Student: The target is MIFKGSCGAGYRQQDTFPLGDNQGVSGAGVLFLYYNGSNGTNYAILRRDSRFKVTDGMGVSLKDNAGNGVADGQRAYTQFAGPVYLKAPGRCVQVRGTVTGYWLTENSTYLDKEHDGGSGWVHCG
The starting binder, a 65-residue minibinder, is NSEEQAKQQIKILQEIFEEYLPKMSKKAKKKYKELLKLKKQGMDVEELLKMMDKALNEVEEELNN

In silico complex, binder last:
């Protein structure tokens, strides 16, 4: 999946992390992580799969290994969460995401599941 | 501020619309063009964000049938 996220000049996509449920089903959303080497800023966005219906919100967060963090969630729209920015030059970061809902293709409108995921510590500098 | 954030979010929604555009029905394409016209006319960014999100959900439901 190609997704630019409108992160602007100087940002380059570093990684993607798919979300999963507690039964290992993957892909309800994908976290995109970008980094701007000129200012040391990380950018993250969570994008929902077009076949996944959100029923209880989306969230994305970034934190560094020095105790700083940023998050976005509980929005009135359902296509993505974020973007969030965290300046952390030379420091490790961790991205996390969550989305709650159901797959349209399963015809299981009554079995909402929380899907979550994220990275370990990355970009350690 | 929240207005600048909403403008960035509208740009992201437009990127998503553009991905679907080749597969969208004529009716859906007309709706998207109407939303872009409202944007040029200076519609409140929070209202536009809600309208674009709703329209995208409708497109996705059509594509999954």
């Amino acid at each position: 999946m190609i997704f630019k996220g409108s992160c602007g000049a100087g940002y380059r996509q570093q990684d993607t992390f798919p979300l999963g449920d507690n039964q290992g089903v993957s892909g309800a959303g994908v976290l995109f992580l970008y980094y701007n080497g000129s200012n040391g800023t990380n950018y993250a966005i969570l994008r929902r799969d077009s076949r996944f219906k959100v029923t209880d919100g989306m969230g994305v967060s970034l934190k560094d290994n020095a105790g700083n963090g940023v998050a976005d969630g509980q929005r009135a729209y359902t296509q993505f969460a974020g973007p969030v920015y965290l300046k952390a030059p030379g420091r490790c970061v961790q991205v996390r995401g969550t989305v709650t809902g159901y797959w349209l293709t399963e015809n299981s409108t009554y079995l909402d599941k929380e899907h979550d995921g994220g990275s370990g510590w990355v970009h350690c500098g | 501020n929240s207005e600048e954030q909403a403008k960035q979010q509208i740009k992201i929604l437009q990127e998503i619309f553009e991905e679907y555009l080749p597969k969208m029905s004529k009716k859906a394409k007309k709706k998207y063009k109407e939303l872009l016209k409202l944007k040029k006319q200076g519609m409140d960014v929070e209202e536009l964000l809600k309208m674009m999100d709703k329209a995208l959900n409708e497109v996705e439901e059509e594509l999954n049938n």
What is this target?

Tutor: A serine/threonine protein kinase from an unclassified Streptomyces; the sequence may be only one domain of it. Every structure and binding effect we discuss is a computed estimate, and only experiments could confirm it.

Student: What does the site look like?

Tutor: It mixes three kinds of surface. F3, I45, F80 and P83 form a greasy patch, with Y77 nearby. R47, R48 and K53 bring positive charge. Loops around S6, S50 and T78 offer polar groups and exposed backbone. The binder lays helix 1 and helix 3 across all this. An edit joins the working design only if it ranks better; otherwise it is dropped.

Student: Start with Q9M, in helix 1. Q9 hydrogen-bonds to the target's Y77 and rests against Y77 and F80.

Tutor: That design ranks far worse. The model finds no reliable placement for it, so there are no new contacts to read. Methionine can still touch aromatic rings, but it cannot replace the hydrogen bond, which probably matters here.

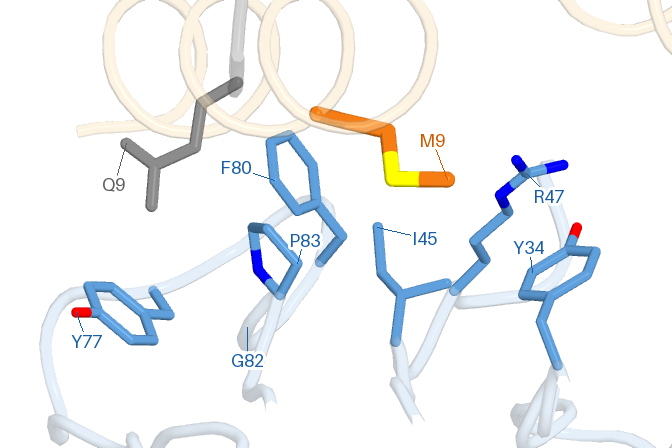
Q9M in close-up, with the old side chain gray, the new one orange and target residues including Y77, F80 and P83 blue. In every panel, a dashed line is a polar contact in that particular model; the text goes by what most predictions agree on, which may be fewer bonds.

Student: Next, Q8N/E60F. Q8 hydrogen-bonds to S6's backbone and to Y85, and touches P83. E60, in helix 3, forms a salt bridge with R48 and lies against S50.

Tutor: The pair is strongly disfavored by the calculation, again without a trustworthy pose. Phenylalanine has no charge to offer R48, and asparagine is shorter than glutamine. Either could hurt; the pair can't say which does.

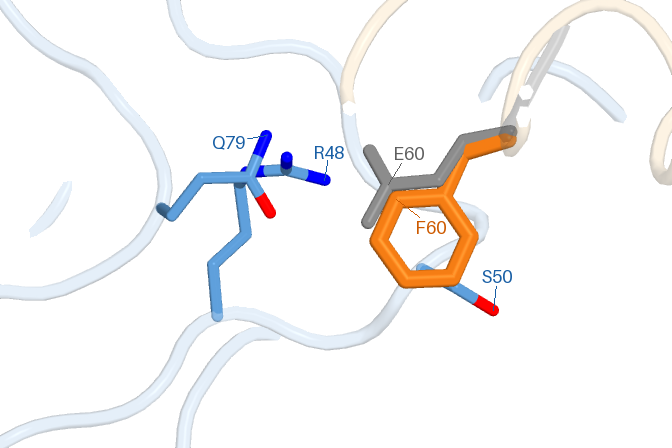
E60F laid onto the earlier design's pose, near R48, S50 and Q79 of the target.

Student: What about D53M? D53 in helix 3 sits by Y77 and hydrogen-bonds to the backbone of T78.

Tutor: It is predicted to bind much more weakly, and the complex can't be placed with confidence. Methionine offers no hydrogen bond to that exposed backbone, a likely reason for the drop.

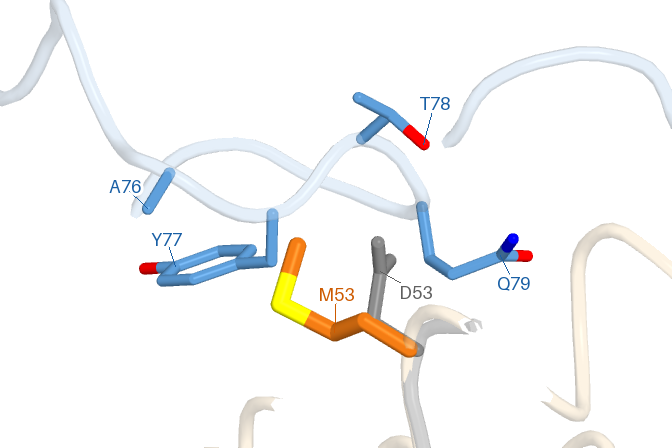
D53M laid onto the earlier design's pose, beside Y77, T78 and Q79 of the target.

Student: K11S, then. K11 in helix 1 only brushes S6.

Tutor: Essentially no change, so the working design stays as it is. S11 touches nothing on the target consistently. A residue with so little contact probably has little to lose.

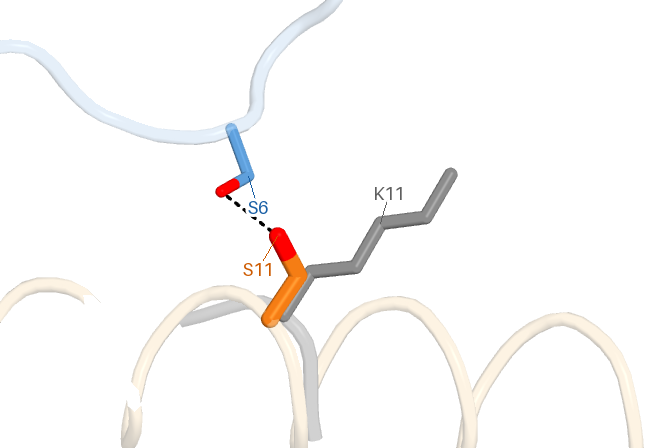
K11S in close-up, with S6 of the target.

Student: Now I16F/E60S. I16 in helix 1 rests on R47, while E60 has its salt bridge with R48 and its contact with S50.

Tutor: This design ranks far worse, and its pose is too uncertain to interpret. Serine is short and uncharged, so it can't pair with R48, but the bulkier F16 may be to blame as well.

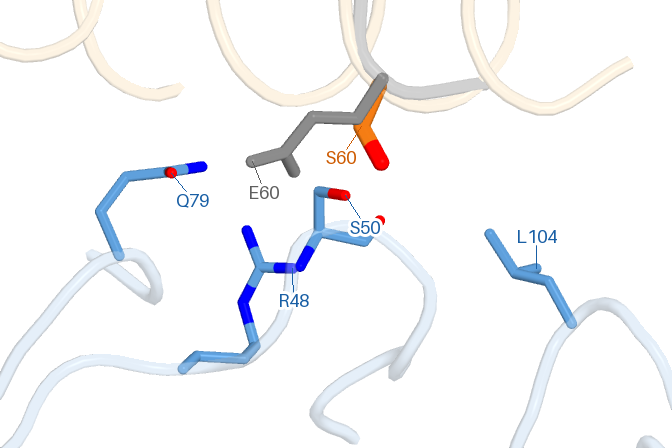
E60S laid onto the earlier design's pose, near R48, S50 and L104 of the target.

Student: Y20K/N64L changes both helices. Y20 lies against S50; N64 hydrogen-bonds to S50's backbone and touches R51 and L104.

Tutor: The calculation favors this one, and both edits enter the working design. K20 just grazes S50. L64 gives up the hydrogen bond but stays against R51 and L104, where a greasy side chain plausibly suits L104. How the gain divides between the two edits is unknown.

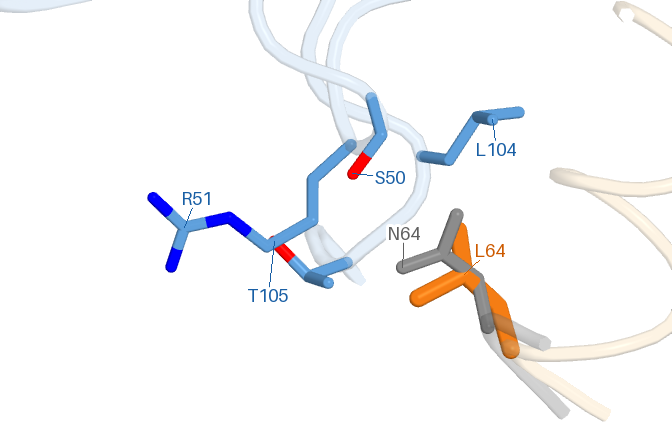
N64L in close-up, with S50, R51 and L104 of the target.

Student: On that new background, L13V/E60D. L13 in helix 1 covers Q79 and F80. E60 pairs with R48, touches S50 and now hydrogen-bonds to Q79.

Tutor: Binding is predicted to diminish greatly, with no dependable pose. Both replacements are smaller than the originals, so each may reach less of the target, but their shares can't be separated.

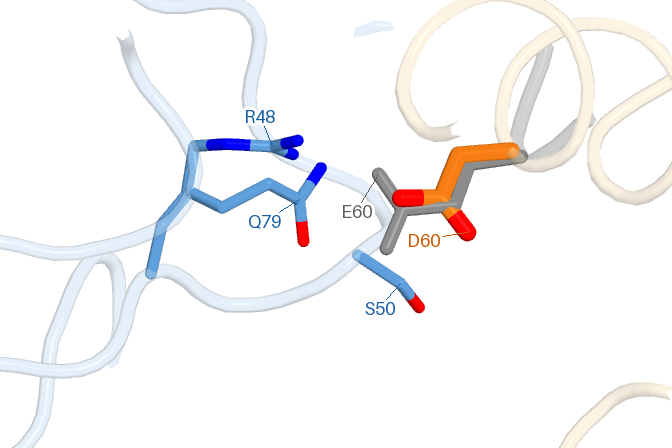
E60D laid onto the earlier design's pose, near R48, S50 and Q79 of the target.

Student: N1Q/D53N? N1 has no lasting contact with the target. D53 touches Y77 and hydrogen-bonds to T78 and to the backbone of T78 and Q79.

Tutor: Far worse again, and the model can't settle the complex. Since N1 does so little, D53N is the likelier cause, though that isn't proven. Asparagine is nearly the same size as aspartate, so the lost negative charge may matter.

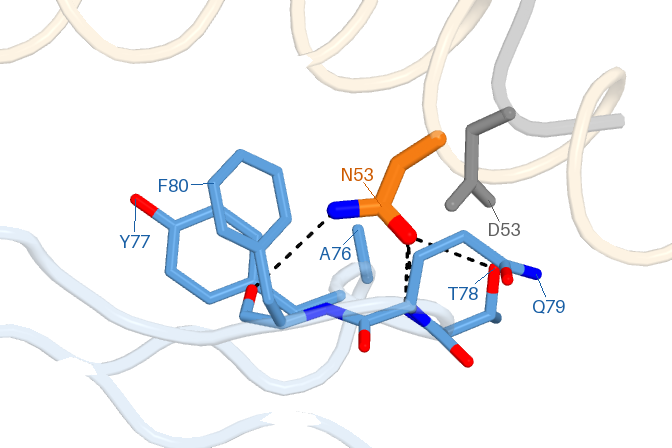
D53N in close-up, with Y77, T78 and Q79 of the target.

Student: Then N57L. N57 in helix 3 hydrogen-bonds to R48, T78 and Q79.

Tutor: It is predicted to bind far more weakly, without a confident placement. Leucine can't make any of those hydrogen bonds, which is reason enough to expect trouble among polar neighbors.

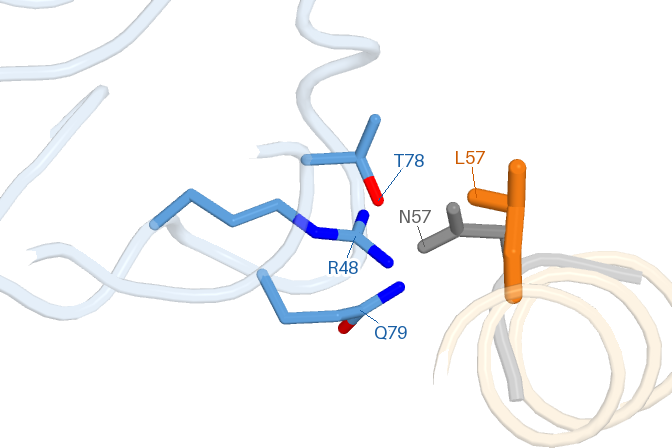
N57L in close-up, with R48, T78 and Q79 of the target.

Student: And N57D, at the same position?

Tutor: This design ranks better and becomes the working design. D57 forms salt bridges with R48 and K53 and rests on T78. Nearby, Q5 gains a hydrogen bond to D72 and D53 touches T78, while E60 trades its R48 salt bridge for looser contact and loses its bond to Q79. A negative charge between two positive residues is the probable benefit.

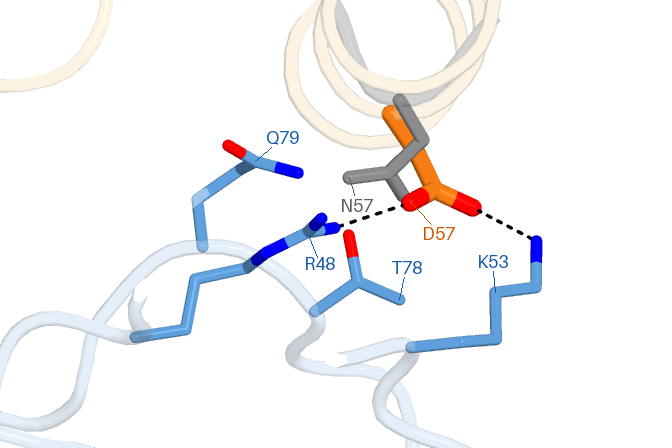
N57D in close-up, with R48, K53, T78 and Q79 of the target.

Student: Next is E15N/K20L, both in helix 1. E15 hydrogen-bonds to S6 and to the backbone of G5 and S6. K20 hydrogen-bonds to S50 but sits close to R47, which has the same charge.

Tutor: The pair ranks much worse. N15 merely skims G5 and S6, and L20 finds no stable partner. E19 loses its salt bridge with R47 and Q5 its bond to D72, although E60 now pairs with R47 and R48. The lost polar contacts probably outweigh that gain, but the blame can't be divided.

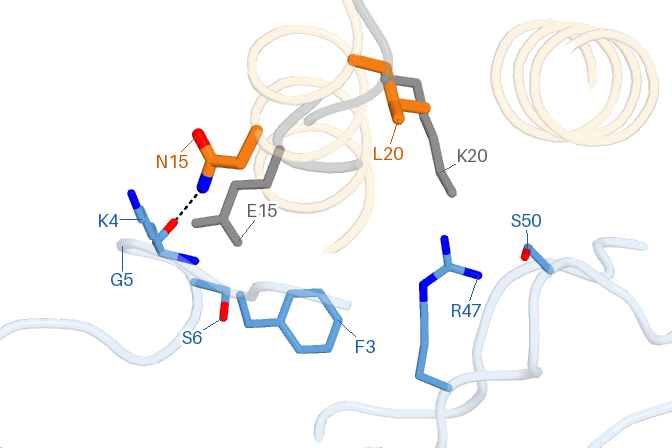
E15N/K20L in close-up, with K4, G5, S6, R47 and S50 of the target.

Student: E19S/E61D? E19 pairs with R47 from helix 1, and E61 with K53 from helix 3.

Tutor: Strongly disfavored, with no pose worth reading. Serine gives up a charge, while aspartate keeps one on a shorter side chain. Losing the E19 charge is an obvious suspect, but only separate edits could show it.

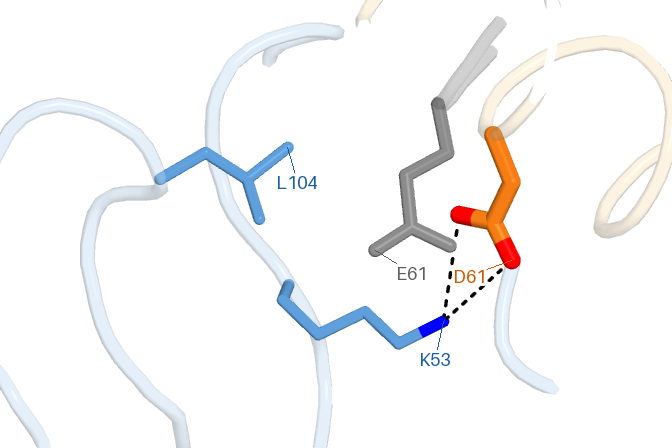
E61D in close-up, with K53 and L104 of the target.

Student: If a negative charge works at 57, what about D57E? D57 bridges R48 and K53 and touches T78.

Tutor: Much worse, by prediction. E57 keeps K53 but loses R48 and T78. Elsewhere, E15 drops its bond to S6 and E60 its bond to S50. The charge is unchanged, so the extra length is the likely problem.

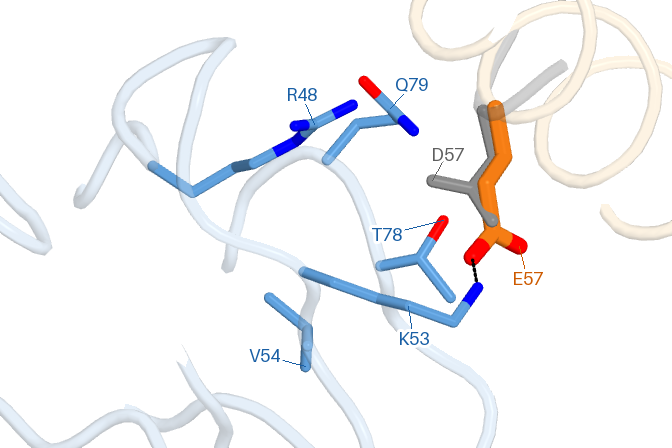
D57E in close-up, with R48, K53, T78 and Q79 of the target.

Student: I12R puts a charge in helix 1, where I12 is set against F3, I45, F80 and P83.

Tutor: The prediction is a large loss of binding, with no reliable pose. A charged side chain is a poor match for such a greasy patch.

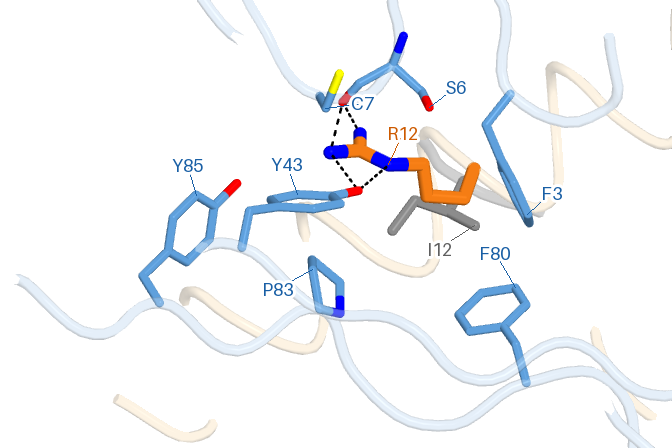
I12R in close-up, with F3, F80, P83 and Y85 of the target.

Student: L49R also adds an arginine, this time in helix 3. L49 first lay against Y77, but in the working design it has no steady contact.

Tutor: This one ranks far better and becomes the working design. R49 rests against Y77, I16 reaches F80, and D53's own backbone now hydrogen-bonds to T78. A positive side chain can interact well with an aromatic ring, which may explain part of the gain.

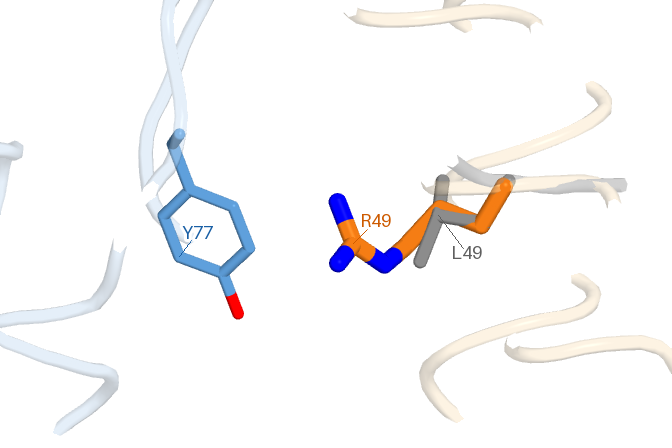
L49R in close-up, with Y77 of the target.

Student: Does I12R fare differently here, as I12R/L64K? I12 touches F3, S6, F80 and P83; L64 touches R51 and L104.

Tutor: No, it is again predicted to bind far more weakly. R12 does find hydrogen bonds, to Y43, Y85 and S6's backbone, but leaves F3, and E15 leaves F3 too. K64 keeps L104 but not R51, a residue of like charge. I12R already failed alone on an earlier background, so it is a likely culprit; the share of L64K is unclear.

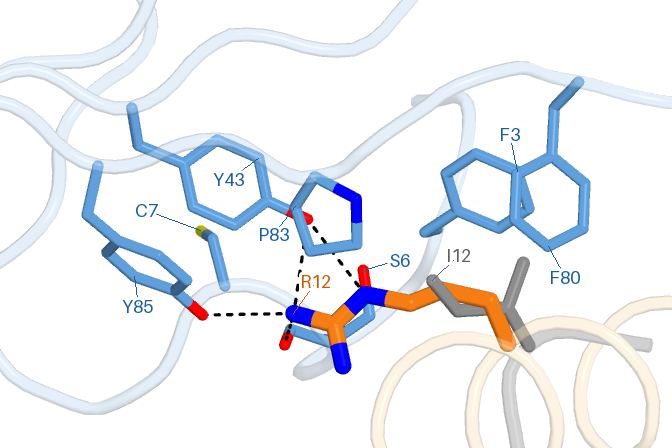
I12R in close-up on the later background, with F3, Y43, F80 and Y85 of the target.

Student: E60Q/L64Q? E60 touches R48 and hydrogen-bonds to S50, and L64 is as before.

Tutor: The calculation ranks it far lower. Q60 hydrogen-bonds to R48 and to S50's backbone; Q64 also bonds to S50's backbone but loses R51. R49 and Q5 even gain hydrogen bonds, to the backbone of F80 and P83. These contacts don't explain the drop, though losing E60's charge near R48 may contribute.

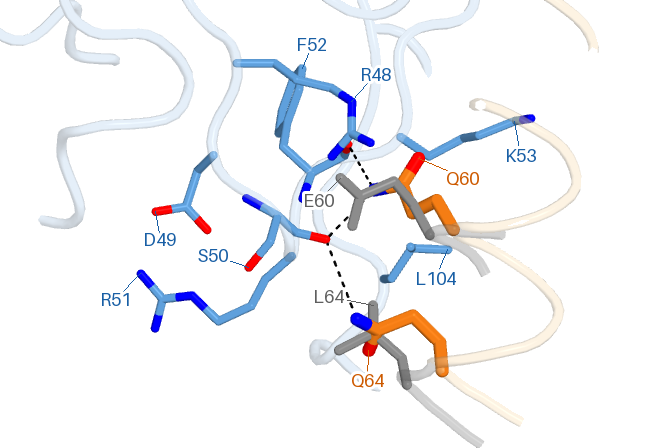
E60Q/L64Q in close-up, with R48, S50, R51 and L104 of the target.

Student: A gentler one: L13I, where L13 covers Q79 and F80.

Tutor: It ranks worse, though not drastically. I13 keeps F80 but loses Q79, even as D57 gains a hydrogen bond to Q79. The two side chains are equally greasy, so shape is the probable difference.

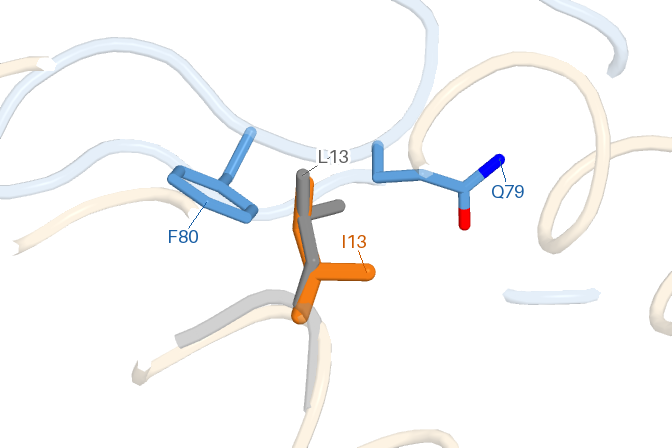
L13I in close-up, with Q79 and F80 of the target.

Student: And D57F, replacing the residue that bridges R48 and K53?

Tutor: Predicted binding falls sharply. F57 still touches K53 and T78, and E60 regains a salt bridge with R48, but that doesn't rescue the design. An aromatic ring can't replace aspartate's charge between two positive residues.

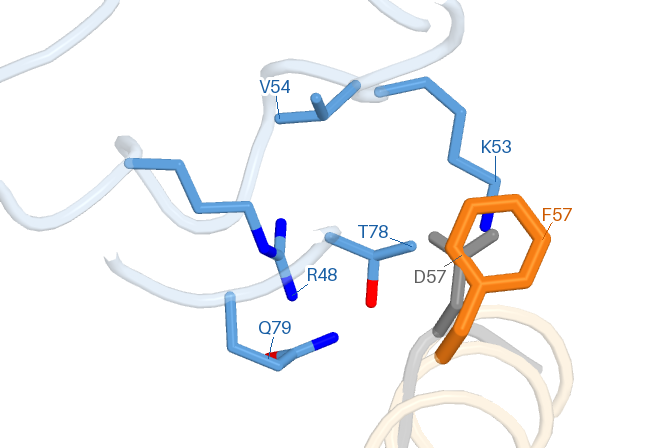
D57F in close-up, with R48, K53, T78 and Q79 of the target.

Student: So which design is best overall?

Tutor: The one reached with L49R, which carries Y20K/N64L/N57D/L49R and is predicted to bind far better than the start: NSEEQAKQQIKILQEIFEEKLPKMSKKAKKKYKELLKLKKQGMDVEELRKMMDKALDEVEEELLN

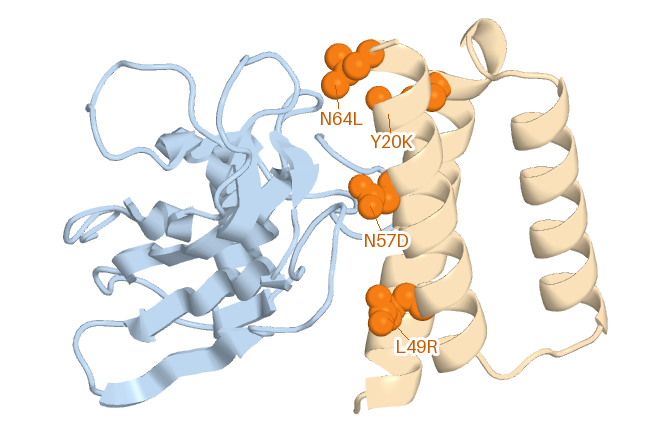
The whole final complex, with the target pale blue, the binder pale orange and the side chains changed from the start shown as orange spheres.

Student: What does this target want from a binder?

Tutor: The predictions favor matching each part of the surface. Against F3, F80 and P83, keep helix 1 greasy: isoleucine at 12, never arginine, and leucine at 13, where even isoleucine costs something. Keep glutamine at 9, since methionine loses its polar contact with Y77.

In helix 3, position 57 is the clearest lesson. It wants a short, negative side chain between R48 and K53: aspartate beats asparagine, while glutamate, leucine and phenylalanine all fail. Aspartate at 53 also looks important beside T78, and arginine at 49 suits Y77 better than leucine.

Other advice is less certain. Leucine at 64 sits well by L104, but it arrived together with Y20K, and lysine and glutamine there were tried only in pairs. Glutamate at 60 seems worth keeping, as phenylalanine, serine, aspartate and glutamine all appear in failed pairs. The same caution covers glutamates 15, 19 and 61, which meet the K4-to-S6 loop, R47 and K53.

Above all, avoid placing charge in the greasy patch, or greasy side chains where R48, K53 and T78 need polar partners. And don't just count hydrogen bonds: some designs gain them and still rank far worse.